Mutational analysis of a minibinder against tubulin-specific chaperone A

The target is tubulin-specific chaperone A from Ustilaginaceae.

Target sequence: MSAELASIKRQLTIKTGEESSYLVEAKQQETRIAQFIDAGRDEYDVKQQRSVLADTLKMIPDCRKRLQLATDELLNYVQGLQDSPQVNESSELVAAKQLLTETQAQLDSPLPVV

Starting binder sequence: GEERITEDSVNLLFAIMREVFYEVQEKEPSVPVDLIKKAKERMRELVEEYLDMLEGKTESEAKEKLREIFEKEVEALQ

A model of the two together, with the target as the first chain:
Amino acid sequence: MSAELASIKRQLTIKTGEESSYLVEAKQQETRIAQFIDAGRDEYDVKQQRSVLADTLKMIPDCRKRLQLATDELLNYVQGLQDSPQVNESSELVAAKQLLTETQAQLDSPLPVV
Amino acid sequence: GEERITEDSVNLLFAIMREVFYEVQEKEPSVPVDLIKKAKERMRELVEEYLDMLEGKTESEAKEKLREIFEKEVEALQ
Repeated sequence: MSAELASIKRQLTIKTGEESSYLVEAKQQETRIAQFIDAGRDEYDVKQQRSVLADTLKMIPDCRKRLQLATDELLNYVQGLQDSPQVNESSELVAAKQLLTETQAQLDSPLPVV
Repeated sequence: GEERITEDSVNLLFAIMREVFYEVQEKEPSVPVDLIKKAKERMRELVEEYLDMLEGKTESEAKEKLREIFEKEVEALQ
């Protein structure tokens, strides 16, 4: 696998993971806020937890933008390889196309409304 | 067998970090949330470095290391 392709794929995988992780953390933080309210925690403590949720939610649109950019970079690289018939159409190209399919599915998923 | 960290373990590593974040906050609820936010942000920024550092480790070993790092980051910010 060429070093450039490996780097592009790795960055894309990281961006998919970053967005997914913020989404999961936001749901976990919502649960934590509900638990604080149910436990009768002080209003200041609840407000601090809501601030953490707000900060997490603010990161998600930027994560989606970076995910789209990383997906576009891999797509452009793969399309350039198809214009070069001497390039090995090996397991490297197949894996890259598979990754594109998976990340396009993630990009097609709507982000939660804030 | 317990899964080992590879260069493809990005989602697993994020999941381990979320477990560590939850558990440390439950154990030390008096830590100011601003410090928790900064420590979390720092660790998320280093996920690629952690993939390299933890390659070959088991999930348990990786979690123990990431917990140690997170606790040190929170302490250093105080």

All structures and binding outcomes described here come from computation, not from experiment.

Trial 1 takes the starting design as the baseline and puts serine in place of Lys37, a residue of the binder's second helix that hydrogen-bonds to target Ser51, lies against Val52 and Asp55, and forms a salt bridge with Asp55. Computed binding goes up. Ser37 touches and hydrogen-bonds to target Asp55, while binder Val33 and Glu41 gain contacts with target Ser51 and Met59, respectively. The small side chain may let the helices settle closer together. Ser37 joins the baseline.

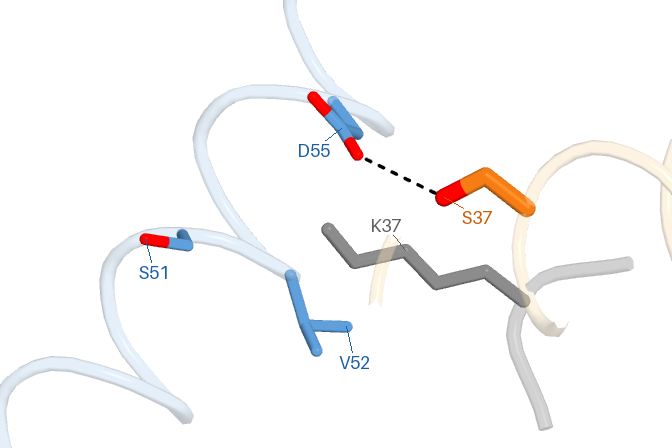
Serine (orange) in place of binder Lys37 (gray), with target Ser51, Val52 and Asp55 in blue. Dashes in these pictures mark polar contacts in a single prediction; the text goes by what most predictions agree on, which may be fewer bonds.

Trial 2 tests phenylalanine in place of Glu48, a second-helix residue that rests on target Arg10 and Ile14, with a salt bridge to Arg10 and a hydrogen bond to Gln11. The design ranks about the same, and Glu48 stays. The ring covers target Arg10, Thr13 and Ile14, and elsewhere the second helix gains contacts as the first loses some. These gains and losses may roughly cancel.

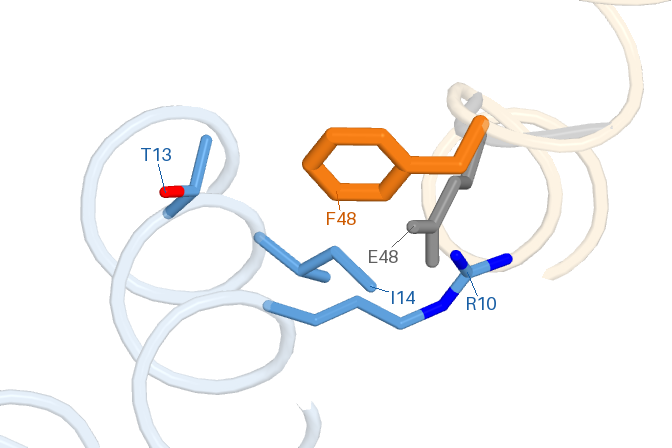
Phenylalanine in place of Glu48, with target Arg10, Thr13 and Ile14 and the old binder overlaid on the new pose.

Trial 3 introduces methionine in place of Phe21, which only grazes target Glu25 from the first helix. The predicted effect is neutral, and the mutation is not kept. Methionine just brushes target Glu25 and Gln29, suggesting a peripheral position.

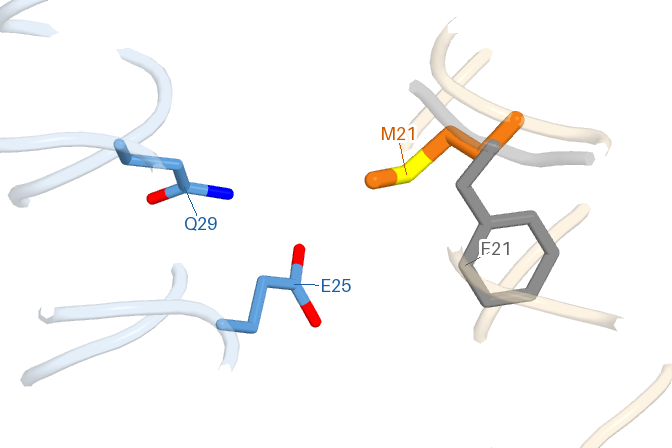
Methionine in place of Phe21, with target Glu25 and Gln29.

Trial 4 has asparagine in place of Ser37, which touches and hydrogen-bonds to target Asp55. It ranks worse than the baseline. Asparagine keeps the hydrogen bond but loses the close packing, perhaps because its larger amide fits less snugly.

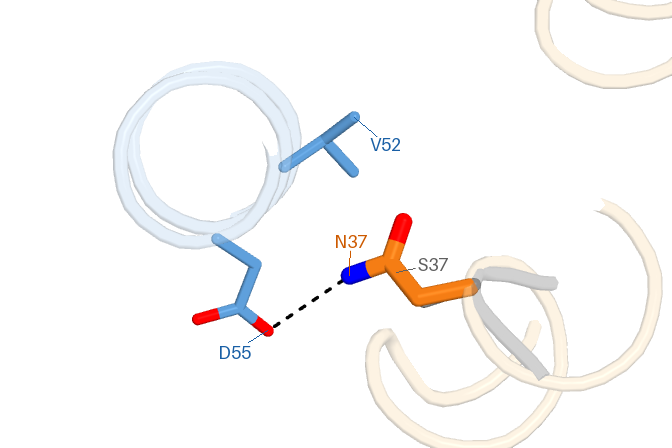
Asparagine in place of Ser37, with target Val52 and Asp55.

Trial 5 puts methionine in place of Phe14, whose ring extends from the first helix across target Gly17, Glu18 and Ser21. Computed binding goes down. Methionine reaches the same residues, so the difference may lie in shape: a flat ring probably covers the surface exposed at a glycine better than a flexible chain does.

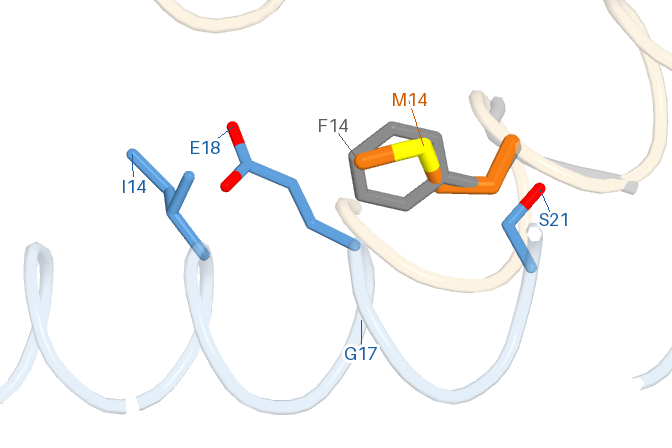
Methionine in place of Phe14, with target Ile14, Gly17, Glu18 and Ser21.

Trial 6 examines tryptophan in place of Glu48, the partner of target Arg10, Gln11 and Ile14. The predicted effect is strongly negative. Tryptophan lies against Arg10 and Ile14 without the salt bridge or hydrogen bond. Phenylalanine lacks those bonds too at no net cost, so the bulkier ring may fit poorly, and it brings no compensating contacts.

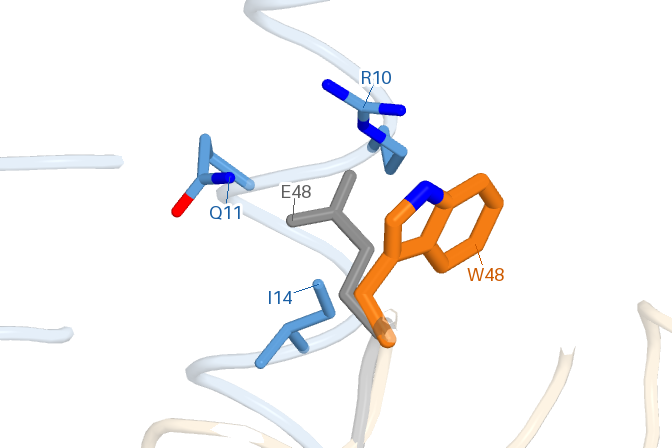
Tryptophan in place of Glu48, with target Arg10, Gln11 and Ile14.

Trial 7 uses isoleucine in place of Glu48, again facing target Arg10, Gln11 and Ile14. This mutation is predicted to impair binding. Only the Ile14 contact survives, suggesting that this hydrophobic contact alone cannot make up for releasing Arg10 and Gln11.

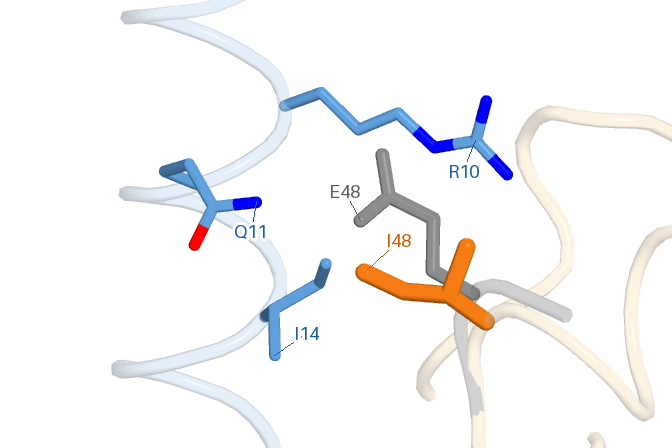
Isoleucine in place of Glu48, with target Arg10, Gln11 and Ile14.

Trial 8 sets phenylalanine in place of Lys40, a second-helix residue that lies against target Glu25 and forms a salt bridge with it. The variant ranks worse. The ring still touches Glu25, and binder Tyr22 and Gln25 gain hydrogen bonds to target Gln28 and Arg32, but binder Arg18, Val33 and Ser37 lose interactions. The missing charge pair and these shifts probably both contribute.

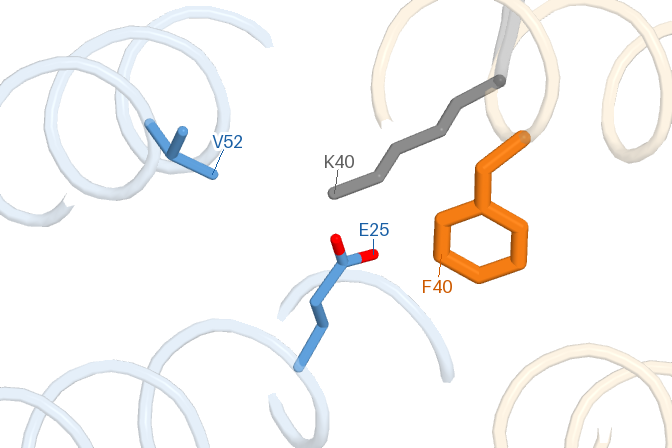
Phenylalanine in place of Lys40, with target Glu25 and Val52.

Trial 9 tests threonine in place of Phe14, the ring over target Gly17, Glu18 and Ser21. The predicted effect is negative. Threonine reaches only Ser21 and appears too small to cover the patch, even though binder Val10 now meets target Gly17.

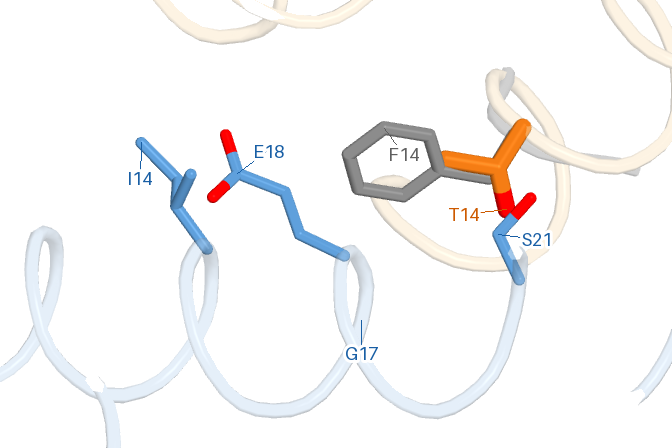
Threonine in place of Phe14, with target Ile14, Gly17, Glu18 and Ser21.

Trial 10 introduces glutamate in place of Arg4, in the binder's N-terminal loop, where arginine makes no persistent contact with the target. The mutation is predicted to improve binding and enters the baseline alongside Ser37. Glu4 has no lasting partner either, but binder Ile5 now rests on target Arg10 and Ile14, and binder Leu51 on Ile14. The benefit seems indirect, with negative charge perhaps helping the loop settle near this basic stretch of the target.

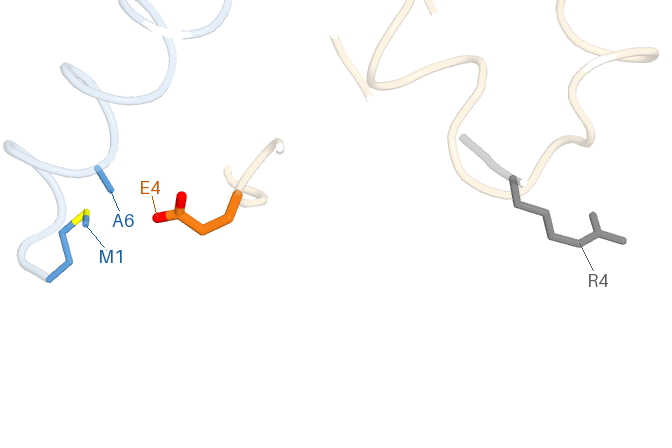
Glutamate in place of Arg4, with target Met1 and Ala6 and the old binder overlaid on the new pose.

Trial 11 has isoleucine in place of Val47, a second-helix residue that scarcely reaches target Ile14. Computed binding is essentially unchanged, and valine stays. Isoleucine makes fuller contact with Ile14, but this apparently adds little where other binder residues already gather.

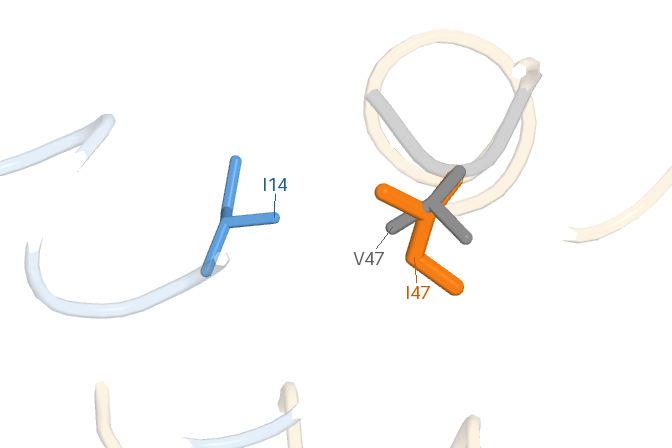
Isoleucine in place of Val47, with target Ile14.

Trial 12 puts lysine in place of Phe14, which covers target Gly17, Glu18 and Ser21. Computed binding goes down sharply. Lysine touches the same residues but forms no salt bridge with Glu18, so the likely costs are loss of the ring and partial burial of an unpaired charge.

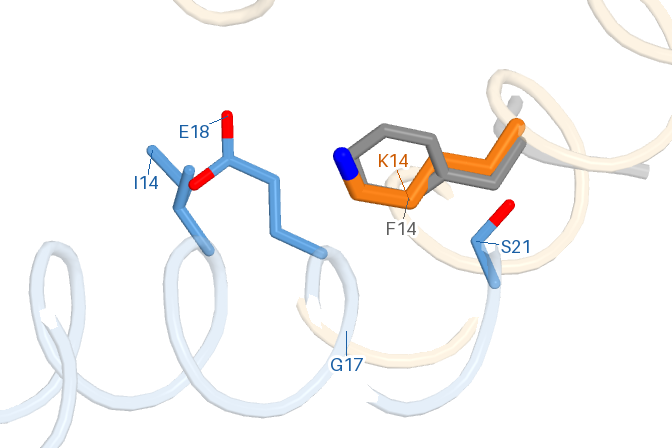
Lysine in place of Phe14, with target Ile14, Gly17, Glu18 and Ser21.

Trial 13 examines glutamine in place of Arg44, which from the second helix touches and hydrogen-bonds to target Tyr22 and forms a salt bridge with Glu25. The variant ranks about level with the baseline, which keeps arginine. Glutamine lies against target Glu18 and Tyr22, and this packing may offset the lost polar bonds.

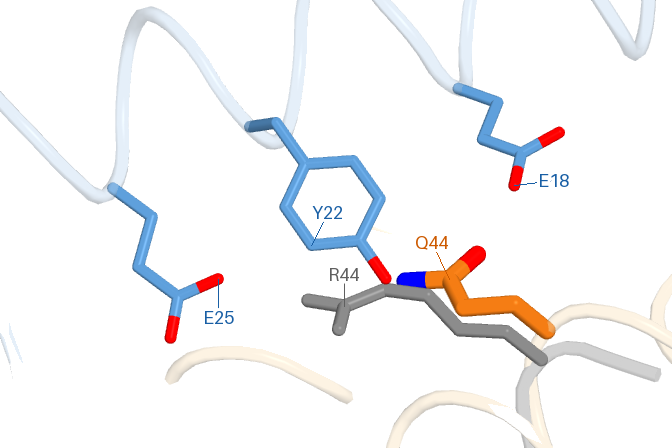
Glutamine in place of Arg44, with target Glu18, Tyr22 and Glu25.

Trial 14 uses serine in place of Arg18, a first-helix residue that hydrogen-bonds to target Ser21 and runs along Val24 and Glu25. The change is predicted to impair binding. Serine merely skims target Glu25 and Gln28 and seems too short to reproduce arginine's interactions.

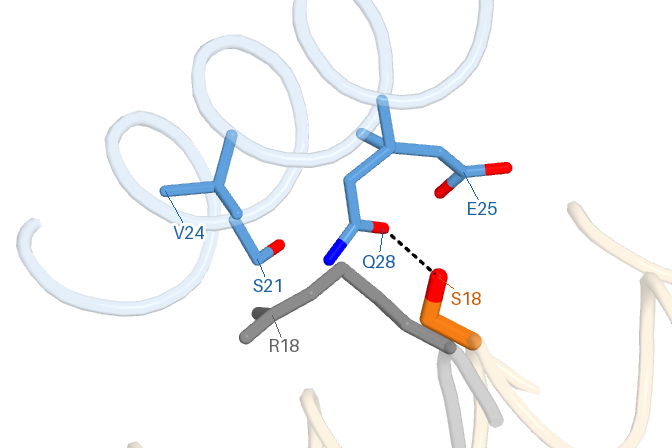
Serine in place of Arg18, with target Ser21, Val24, Glu25 and Gln28.

Trial 15 tests alanine in place of Arg18, with its contacts to target Ser21, Val24 and Glu25. This design ranks far worse. Alanine holds no stable contact with the target, supporting the inference that the position needs reach and a polar tip.

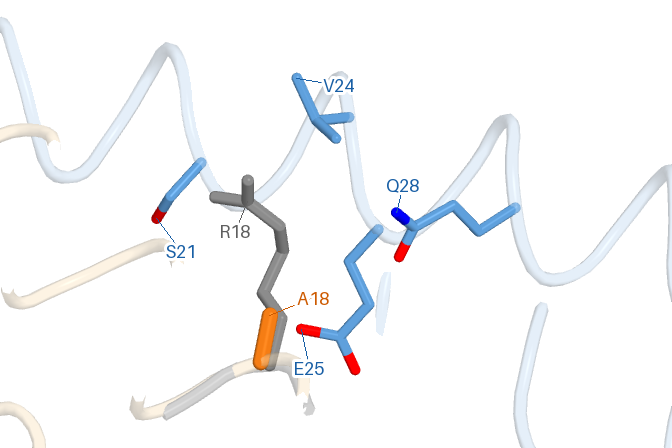
Alanine in place of Arg18, with target Ser21, Val24, Glu25 and Gln28.

Trial 16 sets lysine in place of Glu48, which pairs with target Arg10 and also contacts Gln11 and Ile14. Computed binding goes down. Lysine touches only Arg10, bringing like charges together. Repulsion may contribute, along with the loss of the Gln11 and Ile14 contacts.

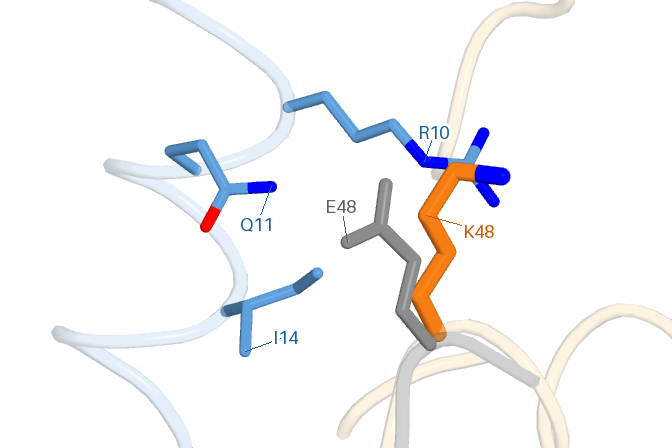
Lysine in place of Glu48, with target Arg10, Gln11 and Ile14.

Trial 17 introduces arginine in place of Glu48, at the same patch of target Arg10, Gln11 and Ile14. Little change in binding is predicted, and glutamate stays. Arginine preserves the packing against Arg10 and Ile14 and the hydrogen bond to Gln11, and adds a backbone hydrogen bond with Arg10. These may offset the like charges that now meet, both here and between binder Glu7 and target Glu102.

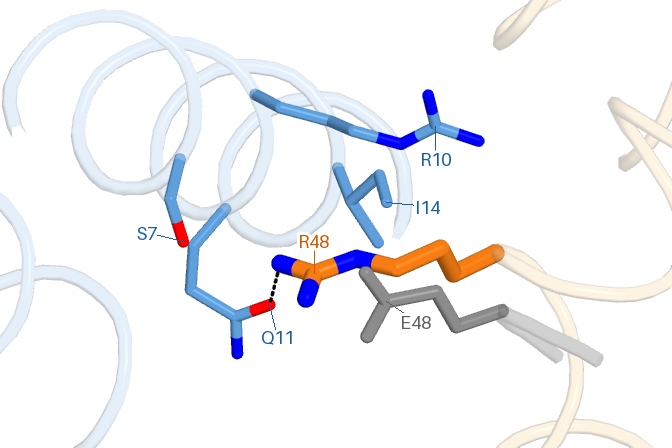
Arginine in place of Glu48, with target Ser7, Arg10, Gln11 and Ile14.

Trial 18 has leucine in place of Glu4, the loop residue with no lasting target partner. The predicted effect is negative. Leucine finds no partner either, and the contacts of binder Ile5 and Leu51 with the target disappear. This suggests that glutamate itself helps position the loop, beyond simply removing arginine.

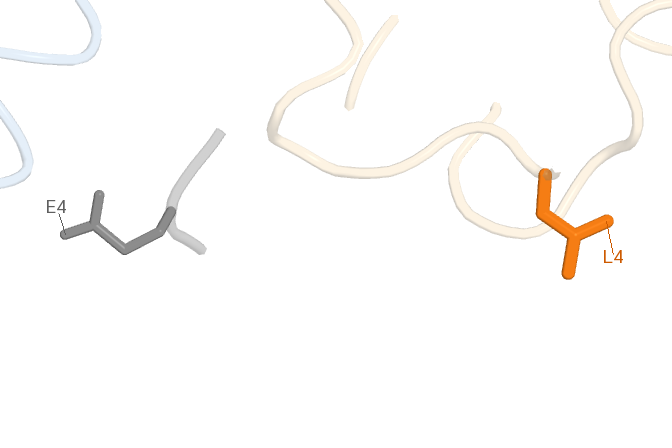
Leucine in place of Glu4, with the old binder overlaid on the new pose and no target residue near enough to show.

Trial 19 puts phenylalanine in place of Glu7, a first-helix residue in faint contact with target Thr13. The mutation is predicted to impair binding severely. The ring settles on target Arg10, while binder Ile5 leaves Arg10 and Ile14 and binder Val33 leaves target Ser51. Phenylalanine may displace the loop from a more useful position.

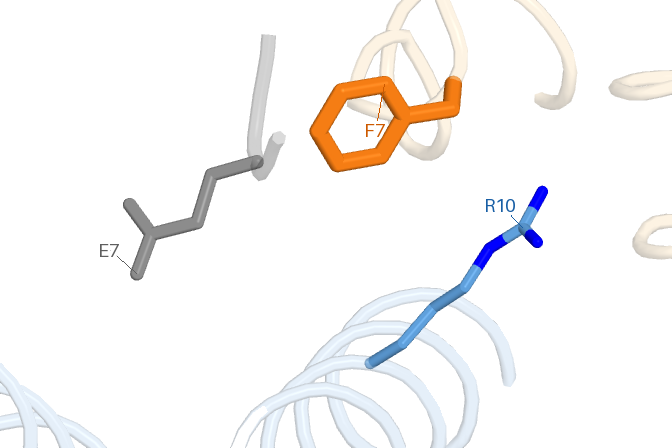
Phenylalanine in place of Glu7, with target Arg10 and the old binder overlaid on the new pose.

The best design overall comes from trial 10 and carries serine in place of Lys37 and glutamate in place of Arg4. It ranks far better than the starting design, and its interface is predicted with confidence.

Final binder sequence: GEEEITEDSVNLLFAIMREVFYEVQEKEPSVPVDLISKAKERMRELVEEYLDMLEGKTESEAKEKLREIFEKEVEALQ

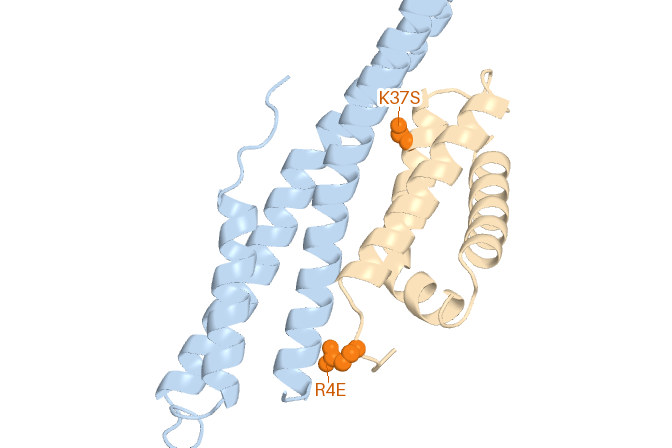
The final complex, with the target in pale blue, the binder in pale orange and the side chains that differ from the start as orange spheres.

The predictions favor a binder that surrounds target Arg10, Thr13 and Ile14 with hydrophobic side chains (Ile5, Val10 and Leu51) and offers Arg10 acidic partners (Glu48 and Asp52). At binder position 48, phenylalanine and arginine are tolerated without gain, whereas isoleucine, lysine and especially tryptophan are disfavored. Glutamate is preferred at loop position 4, apparently for its indirect effect, and phenylalanine is best avoided at position 7.

Further along, the models favor an aromatic ring at binder position 14 over target Gly17, a long polar arginine at position 18 across target Ser21, Val24 and Glu25, and lysine at position 40 paired with Glu25. Flexible, small or charged replacements at 14, short ones at 18 and phenylalanine at 40 all lower computed binding, while positions 21, 44 and 47 each accept the replacement tried. At the far end, with binder Val33 against target Gln48, Ser51 and Val52, the predictions favor a small hydrogen-bonding serine at position 37, rather than lysine or asparagine, opposite target Asp55.